Biochemist: The site on this DUF2764 domain-containing protein from the PVC group mixes greasy helical surfaces with arginines and glutamates. How does a small binder cover the first without stranding the charges?

The target is: MSYYYLVASLPALVLGENPPVAPESFRFSCIGVLNESDLRDLDLILAGRADQGASEFAQSWFAADAQLRNAVARQRGTRLGVEARGYQKDHPGFSVSIEKAVTDAFAKGHPLERELTLDRTRWQLLDELTLKEPFGLPAVLAFAVKLQLATRWAQLKDEEGLKRVEDLVGKMEAQG

The starting minibinder, 67 residues long, is: MKKLTYEQVLELVFISDDFSAEEMKDIVMKVYGENEEEARELMKEIYKISGEKSDEEIEKVLDEVFN

Here is the predicted structure of the unmutated complex.
């Protein structure tokens, strides 16, 4: 039980709602609490380099997320008429449930619903990774990834997100 | 710049999270038919909307991919 007080201090996160803490503020709370190896794993995970992490969480999360992203790339390649093979990342293992979750997400007609479904799948995978150590490093790292996801959705919904999509489409229509 | 629908632009934003800049260039130019100048401008706007890269990182990435 390495990080009980830190984990107990973490606020609840809800995908699709503005997070109550900024990613920088959360990372600052980890400084001086996480040991050097665990802080390095946090930074690698947030940089998309979980494959370089030392912890079981980093390796398990990399494998799951890489598989999910590969499946997404295949779905998008089929829709776009592009070969997905050049976009694939190597990863250990294979989960039938991840493949099914991606297929189900792409049954949605709208890109926003599809992406939200994919991130709900990520959220569930992160929860599963914390089950053996609910107050340990997995809980801290899962919170970090969830915070990154929630922050991305908050940013997409503000005036620089979906409104810019609308503005860009309007420019294209005007230019003819 | 070709007329893309709201959904197509939005999908490019999400694709930009999953694909490299070279892959994005291939998609924009080969699938959506933009010339190099228009492809660069479209990708610039997509990356701004995505919010994953700073303005400086965006210009660096575009300079590398388009030259």
């Amino acid at each position: 039980m390495s990080y009980y007080y830190l984990v107990a201090s973490l606020p609840a996160l809800v995908l699709g709602e503005n997070p109550p803490v900024a990613p920088e503020s959360f990372r600052f709370s980890c400084i001086g609490v996480l040991n050097e190896s665990d802080l390095r794993d946090l930074d690698l995970i947030l940089a998309g380099r979980a494959d370089q992490g030392a912890s079981e969480f980093a390796q398990s999360w990399f494998a799951a997320d890489a598989q999910l992203r590969n499946a997404v790339a295949r779905q998008r390649g089929t829709r776009l008429g592009v070969e997905a093979r050049g976009y694939q990342k190597d990863h250990p293992g294979f989960s039938v449930s991840i493949e099914k979750a991606v297929t189900d997400a792409f049954a949605k007609g709208h890109p926003l619903e599809r992406e939200l479904t994919l991130d709900r799948t990520r959220w569930q995978l992160l929860d599963e990774l914390t089950l053996k150590e609910p107050f340990g490093l997995p809980a801290v790292l899962a919170f970090a990834v969830k915070l990154q996801l929630a922050t991305r959705w908050a940013q997409l919904k503000d005036e620089e997100g979906l409104k810019r999509v609308e503005d860009l489409v309007g420019k294209m229509e005007a230019q003819g | 710049m070709k007329k893309l629908t709201y959904e197509q632009v939005l999908e490019l934003v999400f694709i930009s999270d999953d694909f490299s800049a070279e892959e994005m260039k291939d998609i924009v130019m080969k699938v959506y038919g933009e010339n190099e100048e228009e492809a660069r401008e479209l990708m610039k706007e997509i990356y701004k909307i995505s919010g994953e890269k700073s303005d400086e990182e965006i210009e660096k990435v575009l300079d590398e991919v388009f030259n």

Structural biologist: We can follow that step by step, comparing each variant with the best design so far, the reference. All the structures and binding outcomes here are computed, and none comes from measurement.

Biochemist: What does I49Y, in the binder's third helix, do?

Structural biologist: It is computed to be unfavorable. Tyrosine keeps isoleucine's contacts with the target's R164 and V165 and adds a hydrogen bond to the G161 backbone, so the contacts alone don't explain the decline.

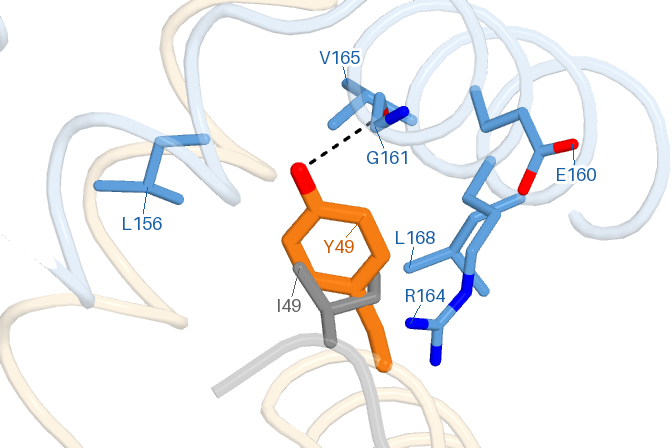
I49Y beside target G161, R164 and V165, with the old side chain gray, the new one orange and target residues blue. Each close-up shows one of several predicted models, with close polar atoms joined by dashes; the discussion ignores those that don't recur across predictions.

Biochemist: And T5D, in the loop before the first helix?

Structural biologist: It is predicted to be tolerated, with no real gain, so the reference stands. Either side chain only grazes target V169, although binder M1 loses touch with target M172.

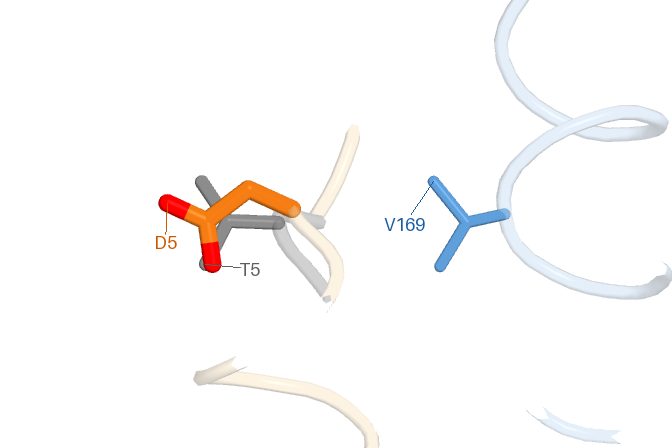
T5D near target V169.

Biochemist: How about L4W, E11F, F14Y and V31I together?

Structural biologist: The modelled interaction gets much weaker, with no reliable placement of the binder. In the reference, L4 touches target M172, E11 pairs with R114, F14 lies against P111, L112, E115 and L156, and V31 meets L80. No single change can be blamed.

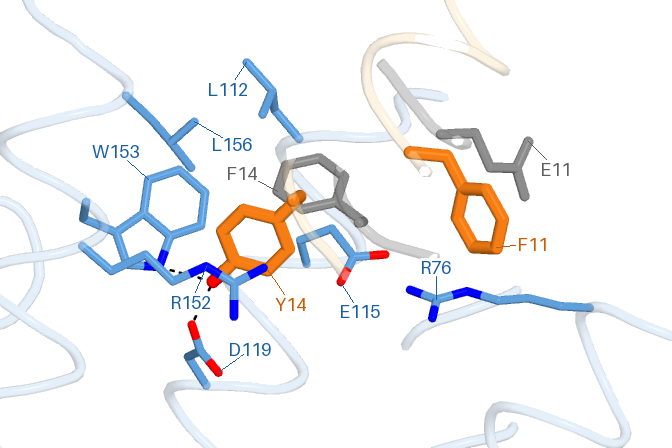
F14Y and E11F, with target R76, L112, E115 and L156.

Biochemist: What about E11Q alone, in the first helix?

Structural biologist: That is predicted to be severely damaging, and the binding mode again becomes uncertain. Glutamine has nearly glutamate's shape but no charge, which suggests that the salt bridge to target R114 is an anchor.

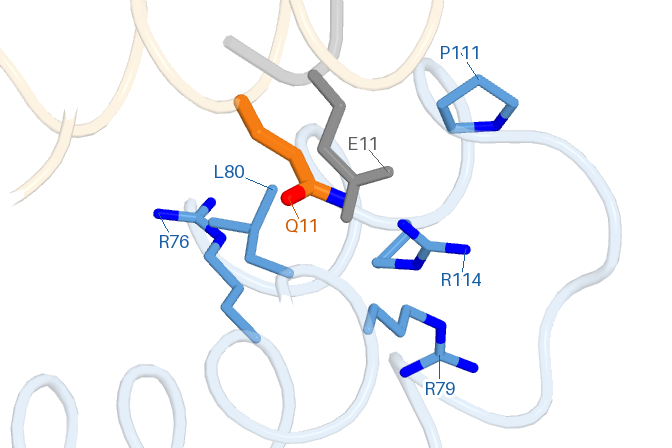
E11Q, with target R76, P111 and R114.

Biochemist: And I49L?

Structural biologist: The modelled interaction gets weaker, and the new contacts can't be trusted. Leucine is similarly greasy, so with tyrosine also falling short, isoleucine's particular shape may matter against target R164 and V165.

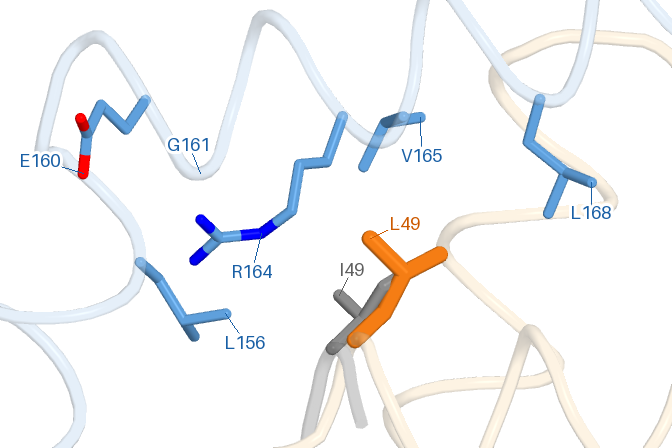
I49L beside target R164, V165 and L168.

Biochemist: What happens with E23F, in the second helix?

Structural biologist: It is computed to be favorable and becomes the reference. Both residues touch target Y87, but an aromatic ring probably suits that neighbor better than a carboxylate does. Binder F19 trades Y87 for R69 and V72, while binder D18 gains a backbone hydrogen bond to R69 and loses its salt bridge to R76.

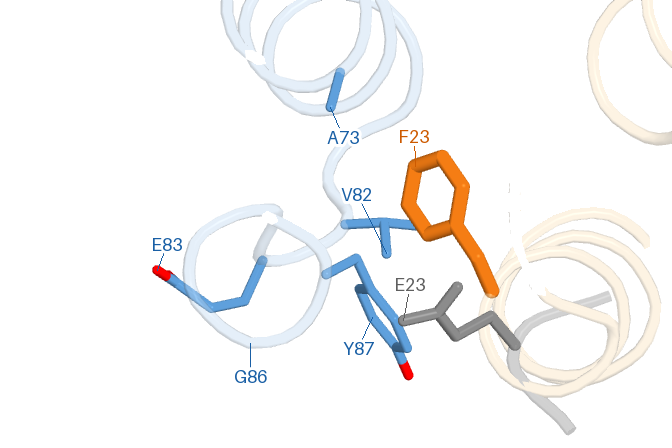
E23F, with target A73, V82 and Y87.

Biochemist: Then I15E, in the first helix?

Structural biologist: The modelled interaction gets stronger, and the change is carried forward. Isoleucine simply rests against target R76. Glutamate keeps that contact and adds a salt bridge, plausibly answering the charge that D18 no longer pairs with. Binder E11 also gains contact with R76 and P111, while L10 and F14 slip off P111.

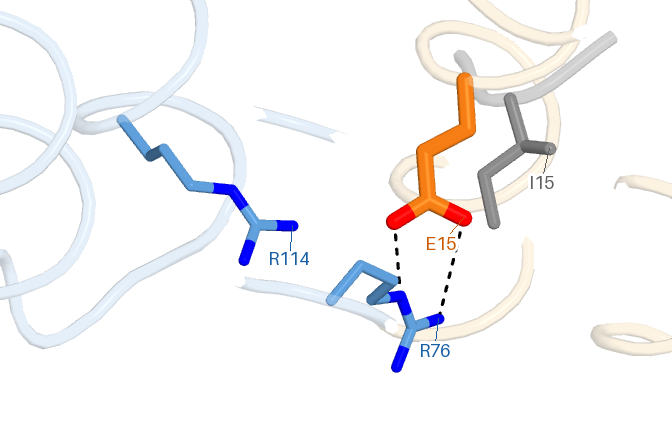
I15E, with target R76 and R114.

Biochemist: Suppose Y6W, V9F, F19W and I49W come in together.

Structural biologist: The set is computed to be strongly unfavorable, leaving no dependable model of the complex. Binder Y6, V9 and I49 all converge on target V165, and F19 covers V72, A73 and R76. Larger rings may crowd these surfaces, though their effects can't be separated.

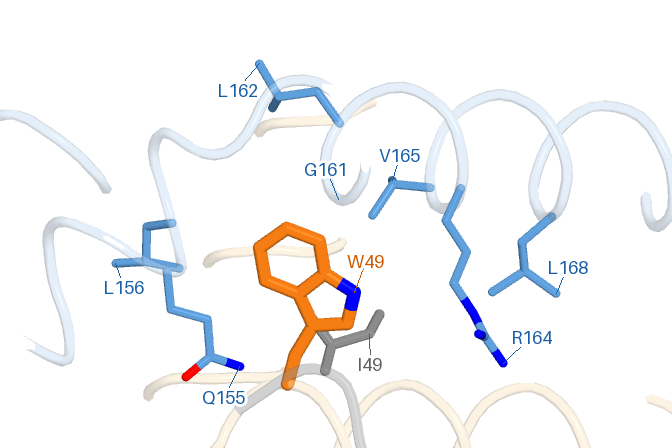
I49W among target R164, V165 and L168.

Biochemist: What of L10E, in the first helix?

Structural biologist: It is predicted to be damaging. Glutamate still reaches target L112, as leucine does, but puts a charge against a hydrocarbon, which probably costs hydration. Binder I27 also loses target R76 and V82.

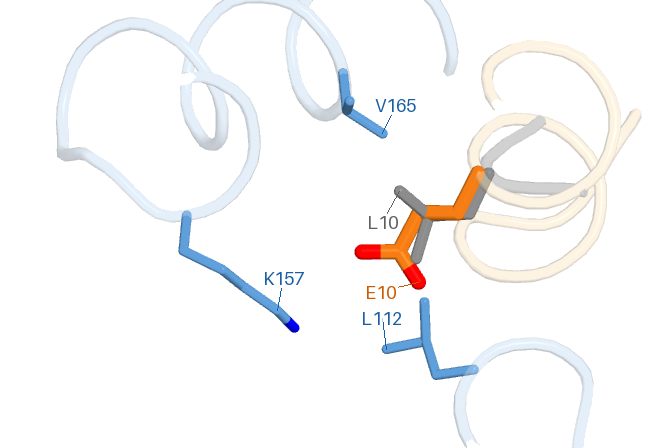
L10E, with target L112, K157 and V165.

Biochemist: And S50A, in the third helix?

Structural biologist: The modelled interaction gets weaker. Neither residue consistently touches the target, so any effect is presumably indirect. Binder D17 gains a salt bridge to R69, but E11 loses R76, and I27 loses R76 and V82.

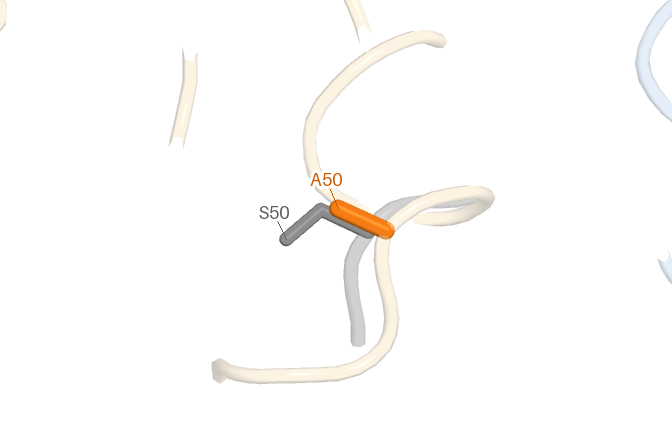
S50A, with no target residue near enough to be drawn.

Biochemist: How does L10D fare?

Structural biologist: It is computed to be very unfavorable. Aspartate still meets target L112, while binder V9 loses V169 and Y6 picks it up. The shorter chain offers less hydrocarbon than glutamate, which may make the charge harder to accommodate.

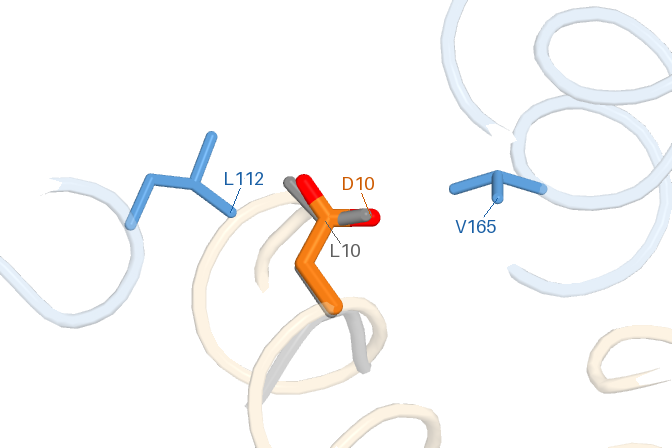
L10D, with target L112 and V165.

Biochemist: What about K30M, in the second helix?

Structural biologist: This step is predicted to be damaging. Lysine lies across target L80 and V82, whereas methionine keeps only V82, and binder I27 loses R76 and V82. Lysine's long stem apparently already serves as a greasy contact.

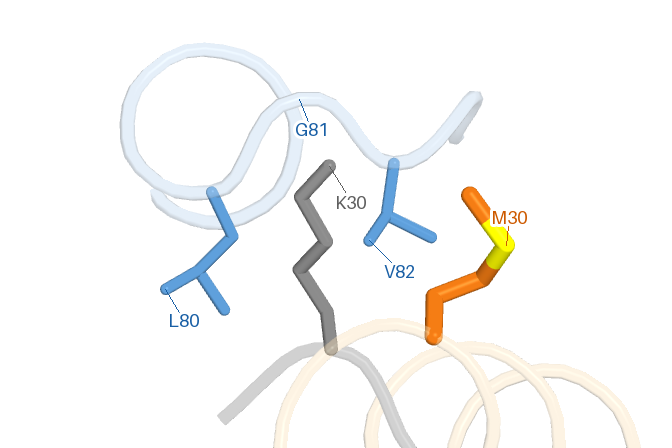
K30M beside target L80, G81 and V82.

Biochemist: And E15Q, E22S, K30R and I49R as a group?

Structural biologist: The modelled interaction gets far weaker, and the binder's position is unresolved. The group removes the charge that pairs with target R76, shortens a side chain touching Y87, alters the contact with L80 and V82, and brings a positive charge near R164. Any of these could contribute.

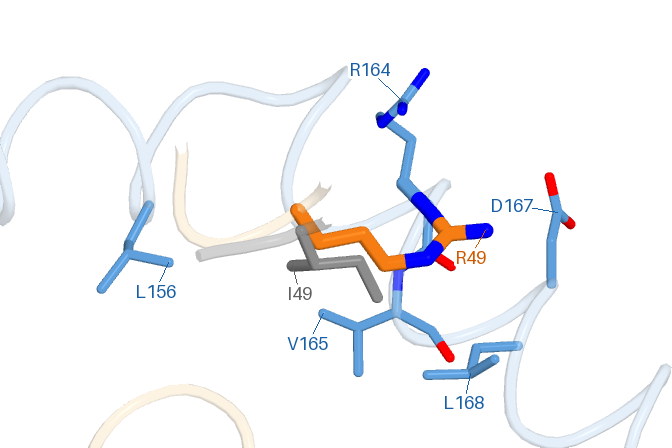
I49R, with target R164, V165, D167 and L168.

Biochemist: What do T5Y, F14L, D18Y and Y32V do together?

Structural biologist: They are predicted to be advantageous, and together become the reference. Binder D18 pairs with target R122 but sits near the like-charged E115. Tyrosine hydrogen bonds to both and spreads over L68, R69, V72 and L118. At binder position 14, leucine keeps L112 and E115, gives up W153 and L156, and gains P111 and a backbone hydrogen bond to R152. Binder Y5 only brushes V169, and V32 has no lasting target contact. This step alone can't apportion the credit.

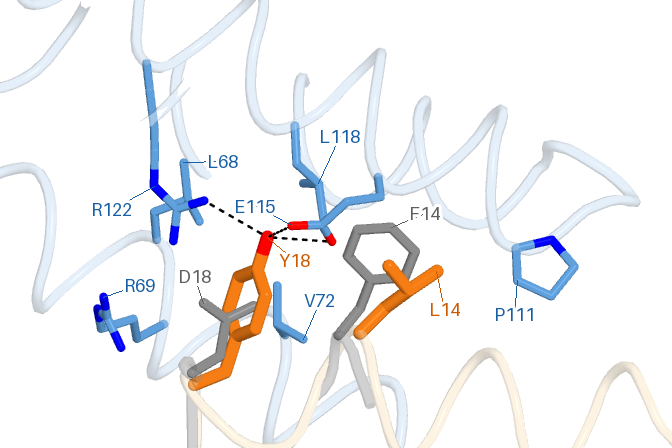
D18Y and F14L, with target L68, V72, P111, E115, L118 and R122.

Biochemist: How about F19L, E22G, K30Q and E45Y?

Structural biologist: That combination is computed to be highly unfavorable. Leucine keeps target A73 but loses phenylalanine's hold on V72 and R76, and tyrosine swaps the salt bridge to K171 for a hydrogen bond. G22 and Q30 trade side-chain packing for hydrogen bonds involving backbone, at Y87 and L80 respectively. These bonds seem not to repay the losses, but no change is isolated.

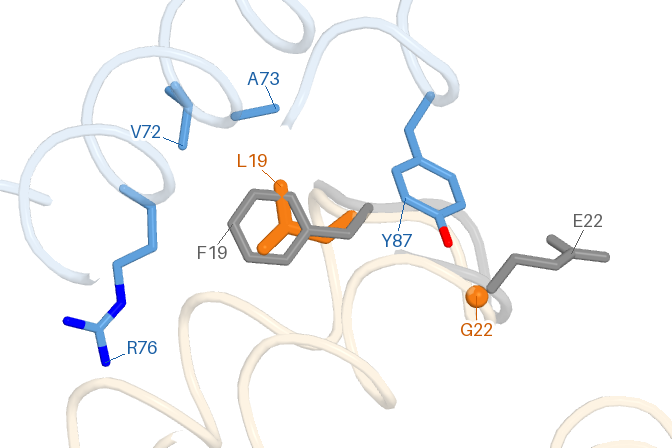
F19L and E22G, with target V72, A73, R76 and Y87.

Biochemist: What does L10E do in this reference?

Structural biologist: Here it is predicted to be severely damaging. Leucine now touches target P111, L112 and V165, and glutamate retains only L112. The penalty is larger than before, perhaps because there is more nonpolar contact to lose.

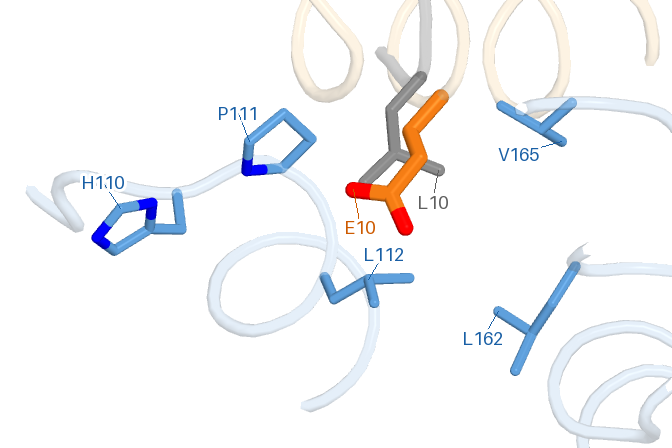
L10E, with target P111, L112 and V165.

Biochemist: And Y18D?

Structural biologist: The modelled interaction gets much weaker. Aspartate restores the salt bridge to target R122, but abandons L68, V72 and L118 and again puts negative charge beside E115. This isolates binder Y18 as a major contributor, probably because its ring covers hydrocarbon while its neutral hydroxyl suits both charged neighbors.

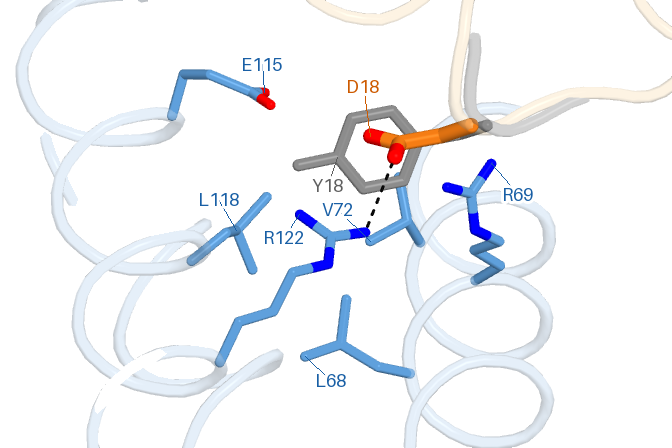
Y18D, with target L68, V72, E115, L118 and R122.

Biochemist: Which design comes out best overall?

Structural biologist: The one carrying E23F, I15E, T5Y, F14L, D18Y and Y32V. Its predicted binding is far better than the starting design's, and its interface is modelled with confidence.

Its sequence is: MKKLYYEQVLELVLESDYFSAEFMKDIVMKVVGENEEEARELMKEIYKISGEKSDEEIEKVLDEVFN

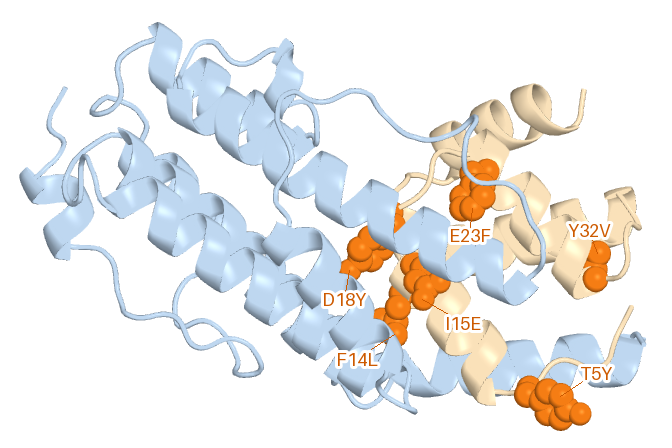
The final complex, with the target pale blue, the binder pale orange and the side chains that differ from the start as orange spheres.

Biochemist: So what does this target want from a binder?

Structural biologist: The predictions favor acids at binder positions 11 and 15, facing target R76 and R114, and tyrosine at 18, between E115 and R122. They favor leucine at 10 against P111, L112 and V165, phenylalanine at 23 by Y87, lysine at 30 across L80 and V82, and isoleucine at 49. Binder L14, F19 and E45 also carry the modelled interface, though none is changed alone.

They argue against acids at 10 or 18, neutralizing 11, removing the hydroxyl at 50, and adding several bulky rings at once. Each charge does best where its whole neighborhood suits it, and an extra hydrogen bond is no guarantee of better predicted binding.